# Minibinder substitutions against a phage tail tape measure protein

The target is the phage tail tape measure protein from Auritidibacter, possibly just one domain of it.

Target sequence: MSVLEKLRGLTLELSADTQRTGESLSAYSHEFNKQRVRINDTLRGSTQRKDQELMATVDDAERQVRQAVLALQRASRVARDYAHNL

Starting binder sequence: DRRRREARREVRILERIIRRLRSNRRIIRSLISTVDEILALVRRSAGSIDPERLRLQLLALRQIKAEIEIALAAVSSAIRRLEAIVEAIRRRS

Folding the sequences together gives this model.
């Protein structure tokens, strides 16, 4: 197997693995939203700082997972394009 | 009671999410290692590659690595935030 064939194979595998990881993370976005709603319902109307910080922390965690999904999607796309241009 | 049962259910769900995120973090770290291996292979082959093509290939691989590192940081941050939530729920119950 030539160096180019090895590079293409490794890069296509990287792209597929990166995409699969992003899909795995995206599947838990629904679970995050359900937990966010449940926690929000439990704390509805609370003015305590700790309760408001808890809700903000849940929102931040969901946002971080979404950012990870987007970054993995971009990486997978660049990897696929790189492999096709070898 | 209902409140205690609901708190235990919430913790179990969050801990499952944390376990999955930790598993994904491990995989993301291995993706970074794979990019480094590809980079090493390209560098070993640099003498037989047109300099401009080599430059473009290294830029693409660095972009791939940078995006995966962004994902690693984001997943790591999400794990820390969820762990804090679980701890806060446990202290209240």
């Amino acid at each position: 197997m030539s160096v180019l064939e090895k590079l293409r194979g490794l890069t296509l595998e990287l792209s597929a693995d990166t995409q699969r990881t992003g899909e795995s993370l995206s599947a838990y976005s629904h679970e995050f939203n359900k937990q966010r709603v449940r926690i929000n319902d439990t704390l509805r109307g609370s003015t305590q700082r700790k309760d408001q910080e808890l809700m903000a922390t849940v929102d931040d965690a969901e946002r971080q997972v979404r950012q990870a999904v987007l970054a993995l999607q971009r990486a997978s796309r660049v990897a696929r394009d790189y492999a096709h241009n070898l | 009671d209902r409140r205690r049962r609901e708190a235990r259910r919430e913790v179990r769900i969050l801990e499952r999410i944390i376990r999955r995120l930790r598993s994904n973090r491990r995989i993301i770290r291995s993706l970074i290692s794979t990019v480094d291996e590809i980079l090493a292979l390209v560098r070993r082959s640099a003498g037989s590659i047109d300099p401009e093509r080599l430059r473009l290939q290294l830029l693409a691989l660095r972009q791939i690595k940078a995006e995966i590192e962004i994902a690693l940081a984001a997943v790591s941050s999400a794990i820390r935030r969820l762990e804090a939530i679980v701890e806060a729920i446990r202290r209240r119950s």

All structures and binding outcomes here are computed predictions, not experimental measurements.

## Around target Y82, V3 and A71

The first design makes the substitution L61N in binder helix 2, where the leucine rests against target Y82. Predicted affinity is essentially unchanged. The asparagine finds no lasting partner, while binder Q57 picks up a hydrogen bond to Y82. The leucine's contact seems dispensable, perhaps because Q57 also holds that ring.

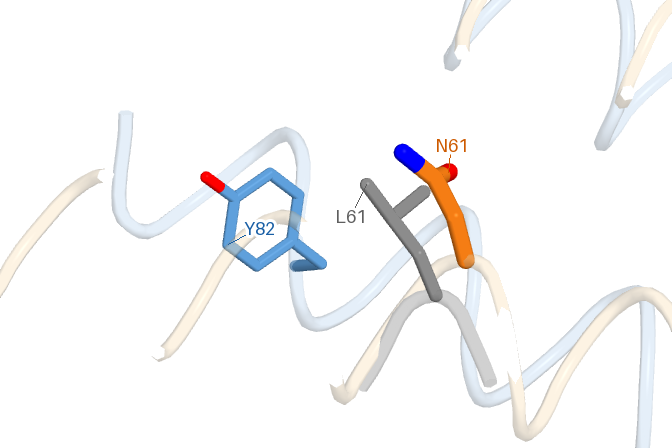
L61N near target Y82, with the old side chain in gray, the new one in orange and target residues in blue. The close-ups each come from a single predicted structure, whose polar contacts are dashed; the text follows the consensus of the predictions, so the two can differ.

S45I replaces a serine in binder helix 1 that only grazes target V3. The design ranks level with the start. Isoleucine makes fuller contact with V3, and binder E37 and I38 reach target L10 and L7, respectively. Extra packing so near the target's N-terminus may be too peripheral to matter.

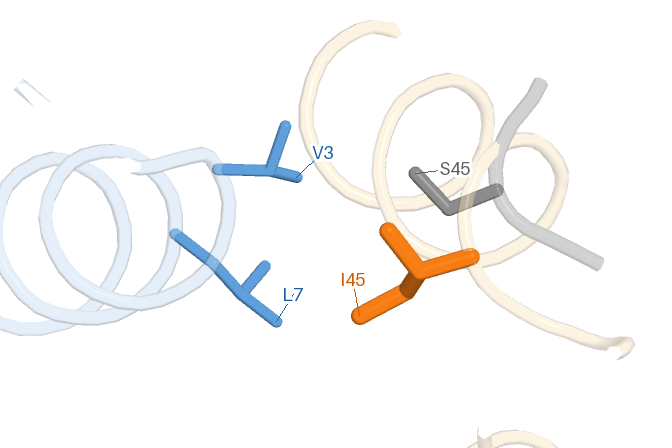
S45I with target V3 and L7.

Binder I70 lies against target A71, and the next design changes it with I70P. This is expected to reduce affinity. The proline keeps no stable contact with the target. It also lacks the backbone NH needed for helical hydrogen bonding, so strain in helix 2 probably adds to the cost.

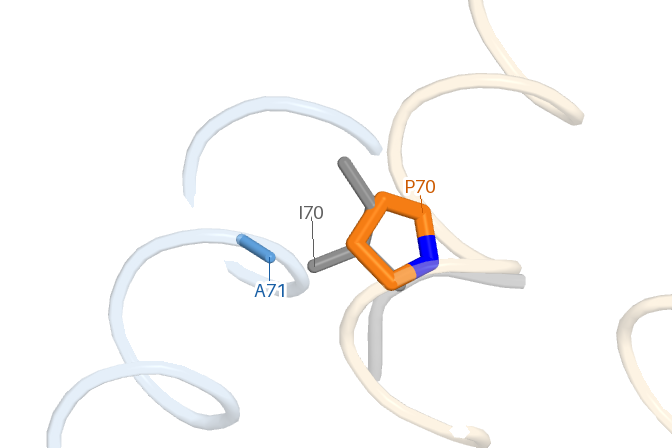
I70P beside target A71.

L61M returns to the binder leucine next to target Y82. Again the ranking holds steady. Methionine leaves the ring and merely brushes target L14, and the hydrogen bond from binder Q57 to Y82 reappears. With both a polar and a flexible nonpolar replacement tolerated, position 61 looks undemanding.

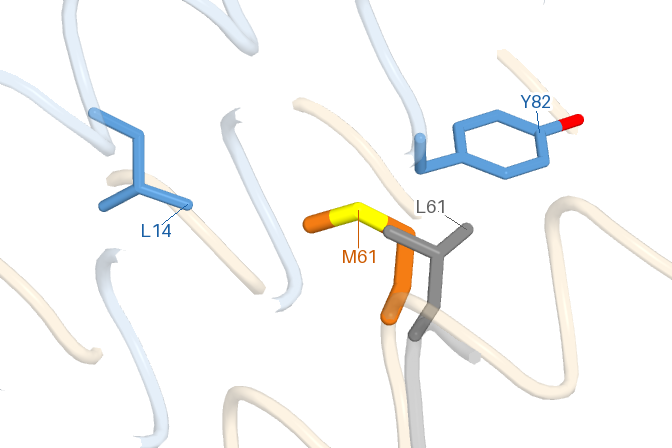
L61M with target L14 and Y82.

## Along helix 1 and across to target R74

The starting sequence remains the best design so far. I17V shortens a helix 1 isoleucine that touches target E31 and F32, and no change in affinity is predicted. Valine keeps the F32 contact and gives up E31, which suggests that isoleucine's extra carbon contributes little.

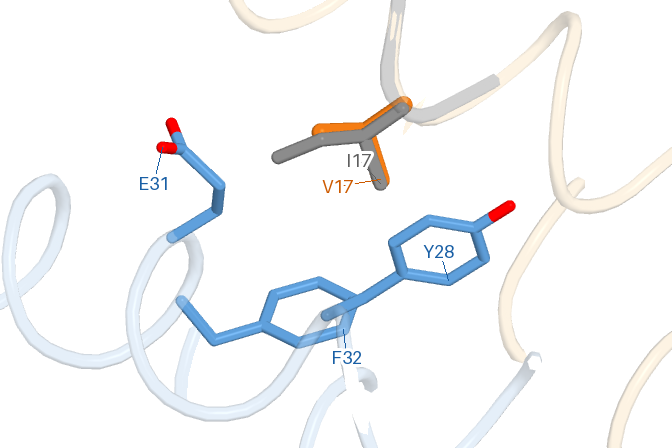
I17V with target Y28, E31 and F32.

V42A trims the binder valine that meets target L7. The design ranks about where the start does. Alanine still reaches L7, so a methyl group may be enough here. Binder L31 loses its contact with target L14, and binder L61 its contact with Y82, at no apparent net cost.

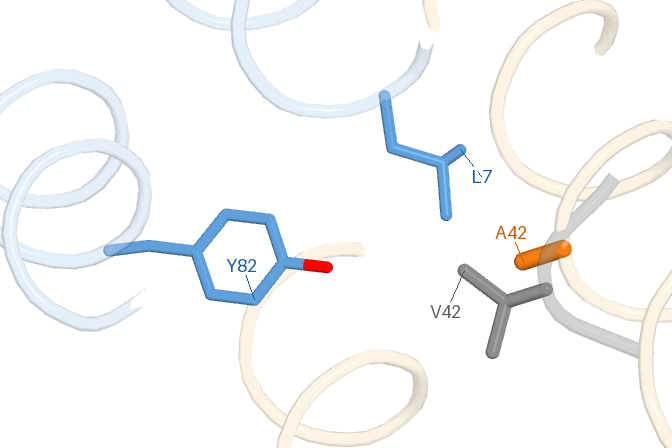
V42A with target L7 and Y82.

Binder N24 donates or accepts a hydrogen bond with target S24 and leans on target L25. Substituting it, N24A, leaves predicted binding much as it was. Alanine retains only the L25 contact. The hydrogen bond may be worth little compared with bonds to water, or alanine's preference for helices may offset its loss.

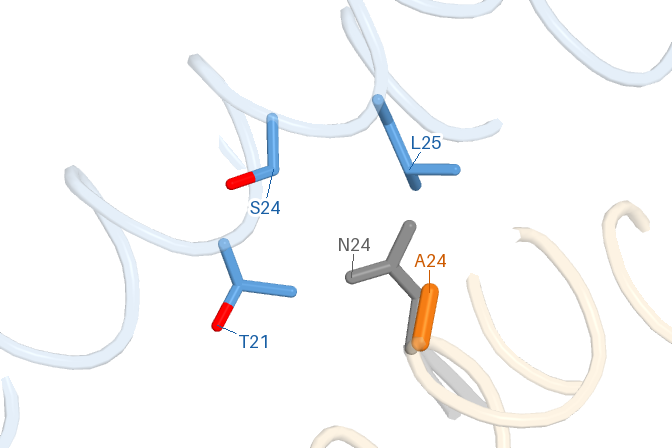
N24A with target T21, S24 and L25.

In helix 2, E67D shortens a glutamate that forms a salt bridge with target R74 and also touches target A75. The predicted effect is neutral. Aspartate preserves both the bridge and the A75 contact, probably because the long, flexible arginine can accommodate either acid.

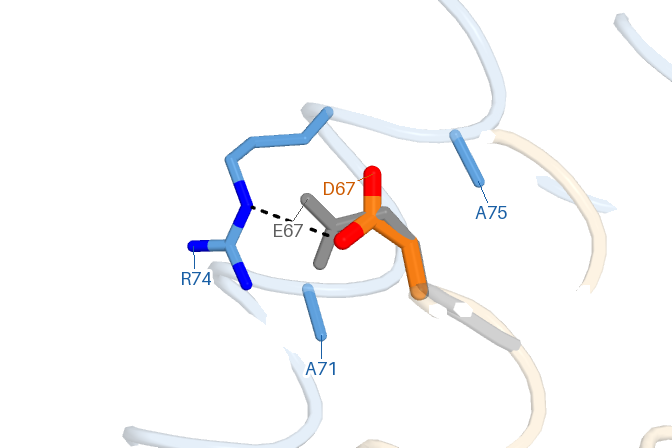
E67D with target A71, R74 and A75.

## The binder's surface and the faces meeting target F32 and A75

R29Q changes a helix 1 arginine that has no persistent contact with the target. This design is predicted to boost binding, and it becomes the best design so far. Glutamine does not engage the target either, and the only addition is binder A74 touching target Q67. The contacts do not explain the gain, though easing charge repulsion within an arginine-rich helix is one possibility.

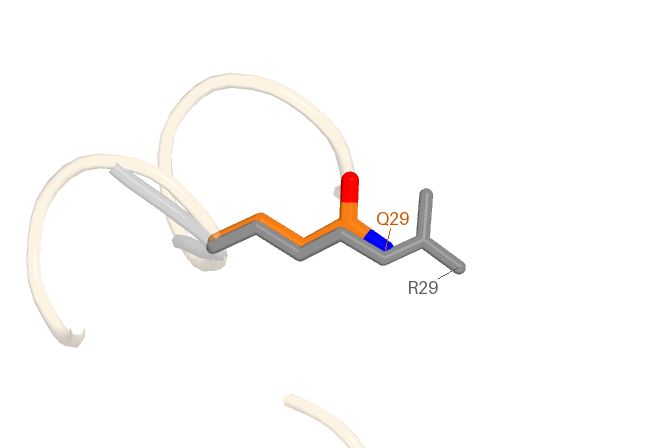
R29Q, with no target residue close enough to be drawn.

With R29Q carried forward, I64V shrinks the binder isoleucine seated against target V78 and A79. It ranks alongside the best design so far. Valine reaches both residues, while small contacts come and go elsewhere. This nonpolar patch appears content with either branched side chain.

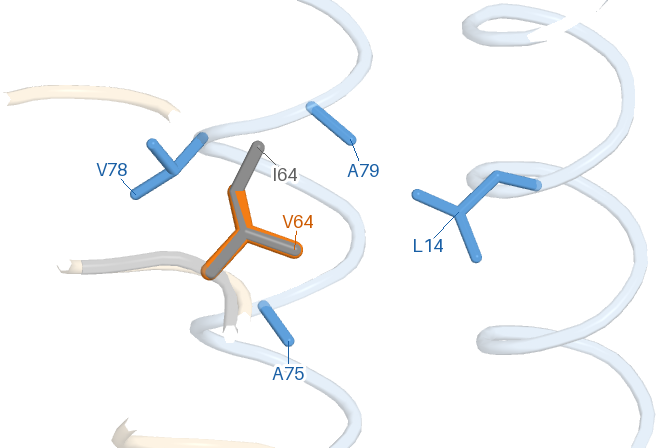
I64V with target L14, A75, V78 and A79.

On the same R29Q background, binder I17 touches target Y28, E31 and F32. The substitution I17T brings a predicted gain and is kept. Threonine trades that packing for a hydrogen bond to target Q35, while binder I38 adds a contact with target T11 and binder Q57 bonds to Y82. Valine is nearly the same shape and made no difference earlier, so the hydroxyl is the likely source of the benefit, although valine was tried without R29Q.

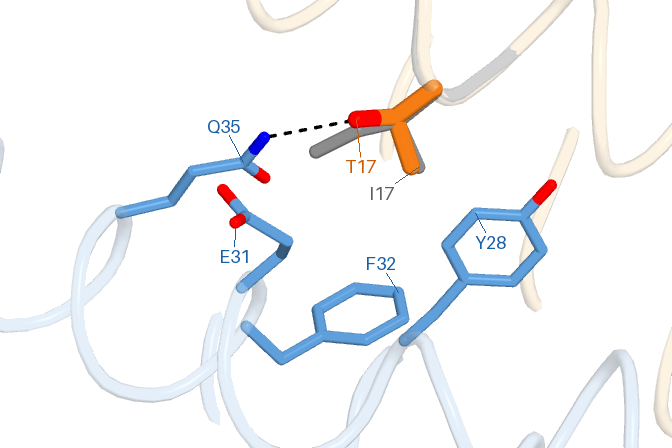
I17T with target Y28, E31, F32 and Q35.

The best design so far is now R29Q+I17T. I68L rearranges the branching of a binder side chain that sits on target A75, and expected affinity stays put. Leucine maintains that contact, and binder I28 now meets target L72. Nonpolar character seems to matter more here than exact shape.

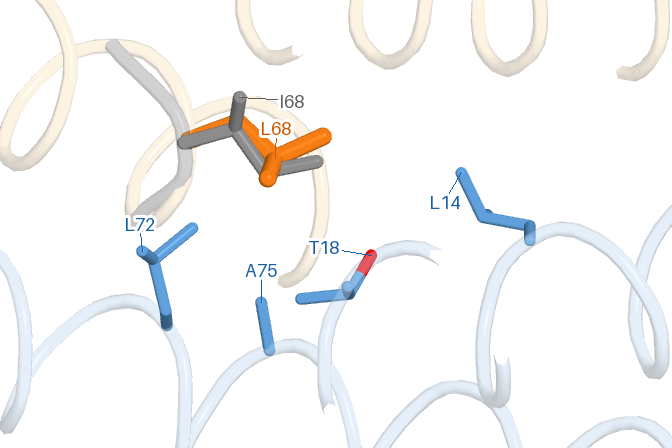
I68L with target L14, T18, L72 and A75.

## Helix 1, from target I39 to V3

L14Y puts an aromatic ring in place of the binder leucine next to target Q35. The design ranks neither higher nor lower. Tyrosine touches the same glutamine and gains no hydrogen bond to the target, so there seems to be room for the ring but no reward for it.

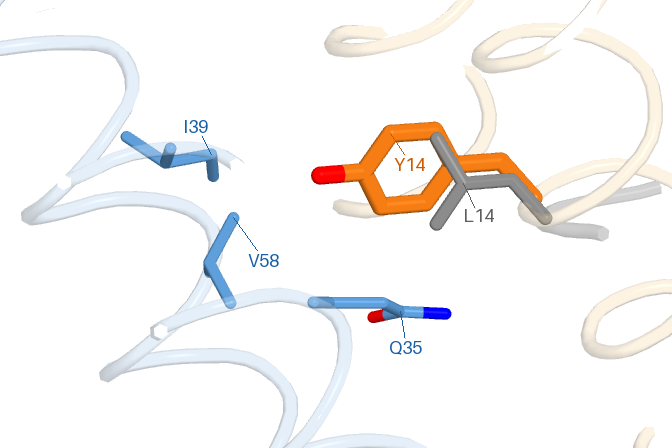
L14Y with target Q35, I39 and V58.

Binder E10 lies alongside target I39. Removing its charge with E10M has no clear effect on predicted affinity. Methionine keeps the I39 contact. Elsewhere, binder R20 forms a salt bridge with target E31 and binder L21 reaches target V65, but binder T17 loses its bond to Q35. These shifts may cancel out.

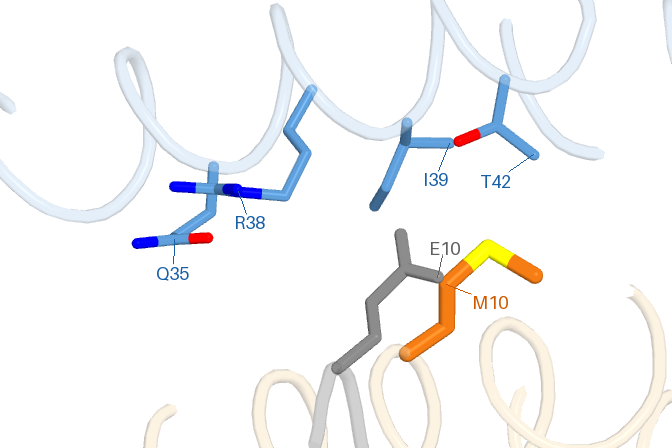
E10M with target Q35, R38, I39 and T42.

L41I alters the binder leucine that spans target V3, K6 and L7. The ranking is effectively the same. Isoleucine holds on to K6 and L7 but lets go of V3. As with S45I, contact with V3 appears to count for little.

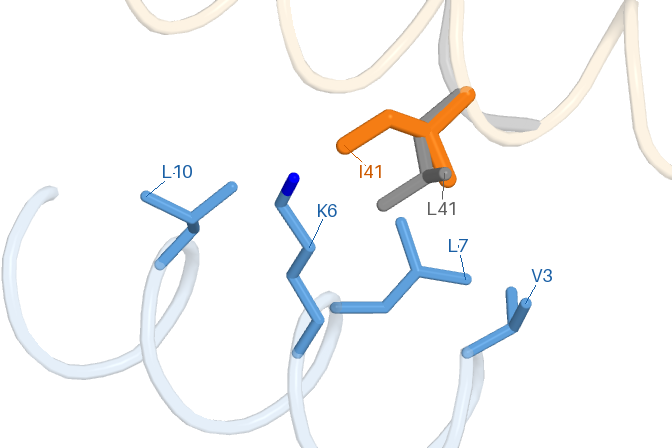
L41I with target V3, K6, L7 and L10.

L31I makes the same exchange at the binder leucine nestled among target L14, D17 and T18. It is predicted to diminish binding. Isoleucine keeps L14 and D17 but misses T18. The bond from binder Q57 to Y82 also disappears, while binder E10 gains one to target T42. Branching closer to the backbone probably fits this more central site less well than leucine does.

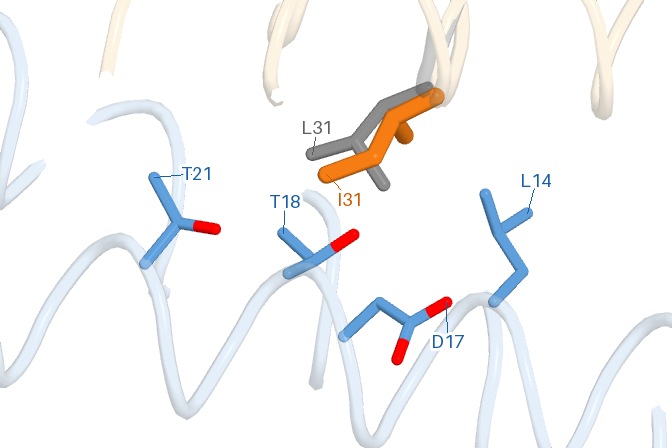
L31I with target L14, D17, T18 and T21.

## Around target A61, Y28 and Q35

Still building on R29Q+I17T, A78M enlarges a helix 2 alanine that faces target A61. The result is a large predicted loss. Methionine touches target F32 and V65 as well as A61, but binder L82 loses its A61 contact, and the hydrogen bonds from binder T17 to Q35 and binder Q57 to Y82 vanish. Facing alanines let helices approach closely, so the longer side chain likely wedges them apart despite its added contacts.

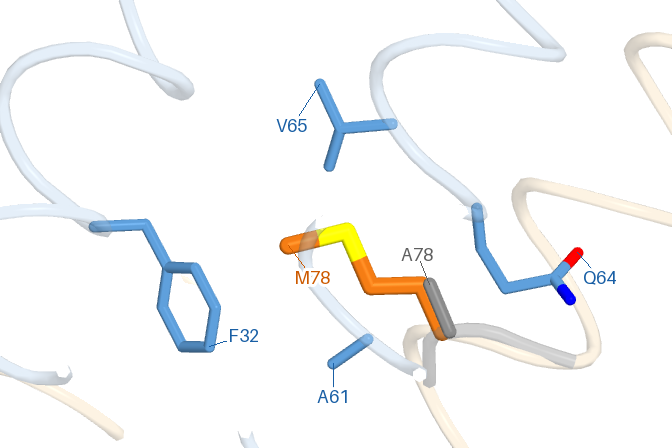
A78M with target F32, A61, Q64 and V65.

R20Y replaces the binder arginine lying along target Y28. The design ranks lower. Tyrosine also contacts Y28, but binder T17 and Q57 again lose their hydrogen bonds. A rigid ring may settle there less easily than a flexible arginine, and it removes a positive charge near target E31. The contacts alone do not settle the cause.

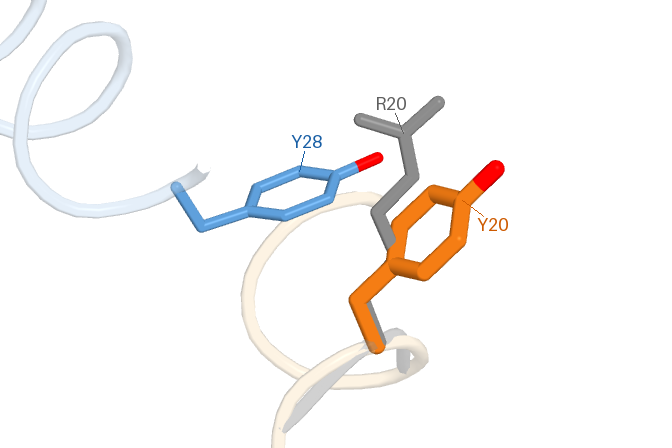
R20Y beside target Y28.

L82Q introduces an amide where a binder leucine touches target F32 and A61. This is expected to enhance affinity, and the substitution is kept. Glutamine gives up F32, stays against A61 and hydrogen bonds to target Q35. Binder T17 releases Q35 and moves against target Y28, binder L21 gains a backbone hydrogen bond with Y28, and binder I13 loses its Q35 contact. Glutamine probably suits this mixed site because it supplies both a carbon stem for packing and a polar tip.

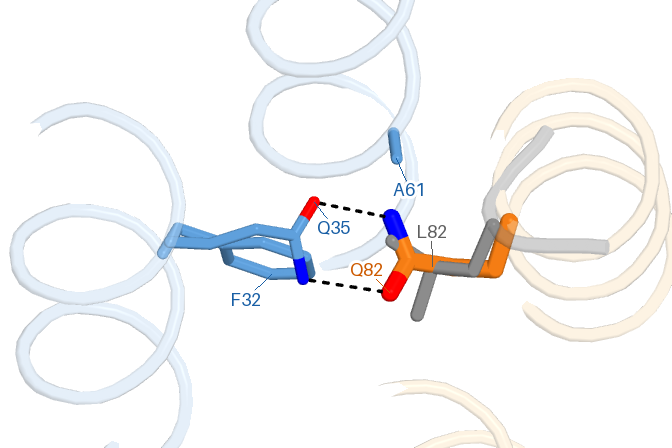
L82Q with target F32, Q35 and A61.

## The whole interface

The best design overall is R29Q+I17T+L82Q. It ranks far higher than the start, and its interface is predicted with confidence. In this model, binder T17 hydrogen bonds to target E31, while binder Q82 takes Q35.

Final binder sequence: DRRRREARREVRILERTIRRLRSNRRIIQSLISTVDEILALVRRSAGSIDPERLRLQLLALRQIKAEIEIALAAVSSAIRRQEAIVEAIRRRS

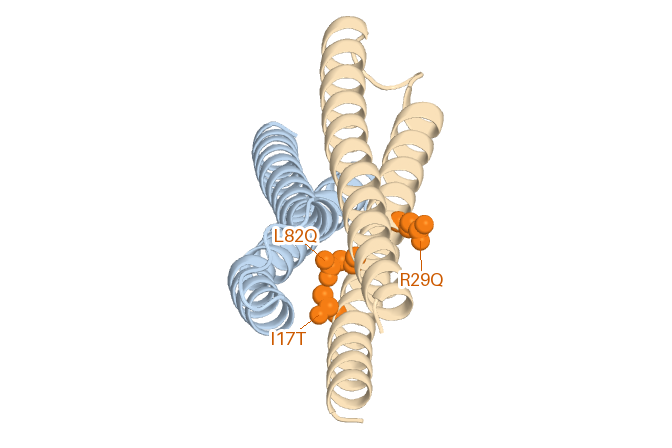
The final complex, with the target in pale blue, the binder in pale orange and the side chains changed from the start as orange spheres.

The predictions favor two intact binder helices running along the target's helices. On helix 1, binder L31, V35, I38 and L41 cover the largely nonpolar strip through target L7, L10, L14 and T18, with leucine preferred over isoleucine at 31. On helix 2, binder I64, I68, A71, A78 and I85 follow the strip from target A79 to L54. Similar nonpolar residues serve at 64 and 68, whereas 78 appears to need a small one.

Near target E31 and Q35, the predictions favor uncharged hydrogen-bonding side chains: threonine at binder 17 and glutamine at 82. They also prefer arginine to tyrosine at binder 20, beside target Y28, and glutamine to arginine at 29, for reasons the contacts leave open. Binder E67, R81 and R92 form salt bridges with target R74, D60 and D51, respectively. Aspartate serves equally at 67, and the arginines at 81 and 92 are untested.

Binder positions 10, 14, 24, 41, 42, 45 and 61 tolerate the substitutions tried without a predicted benefit. The changes to avoid are proline within helix 2, isoleucine at 31, tyrosine at 20 and, above all, added bulk at binder 78 opposite target A61.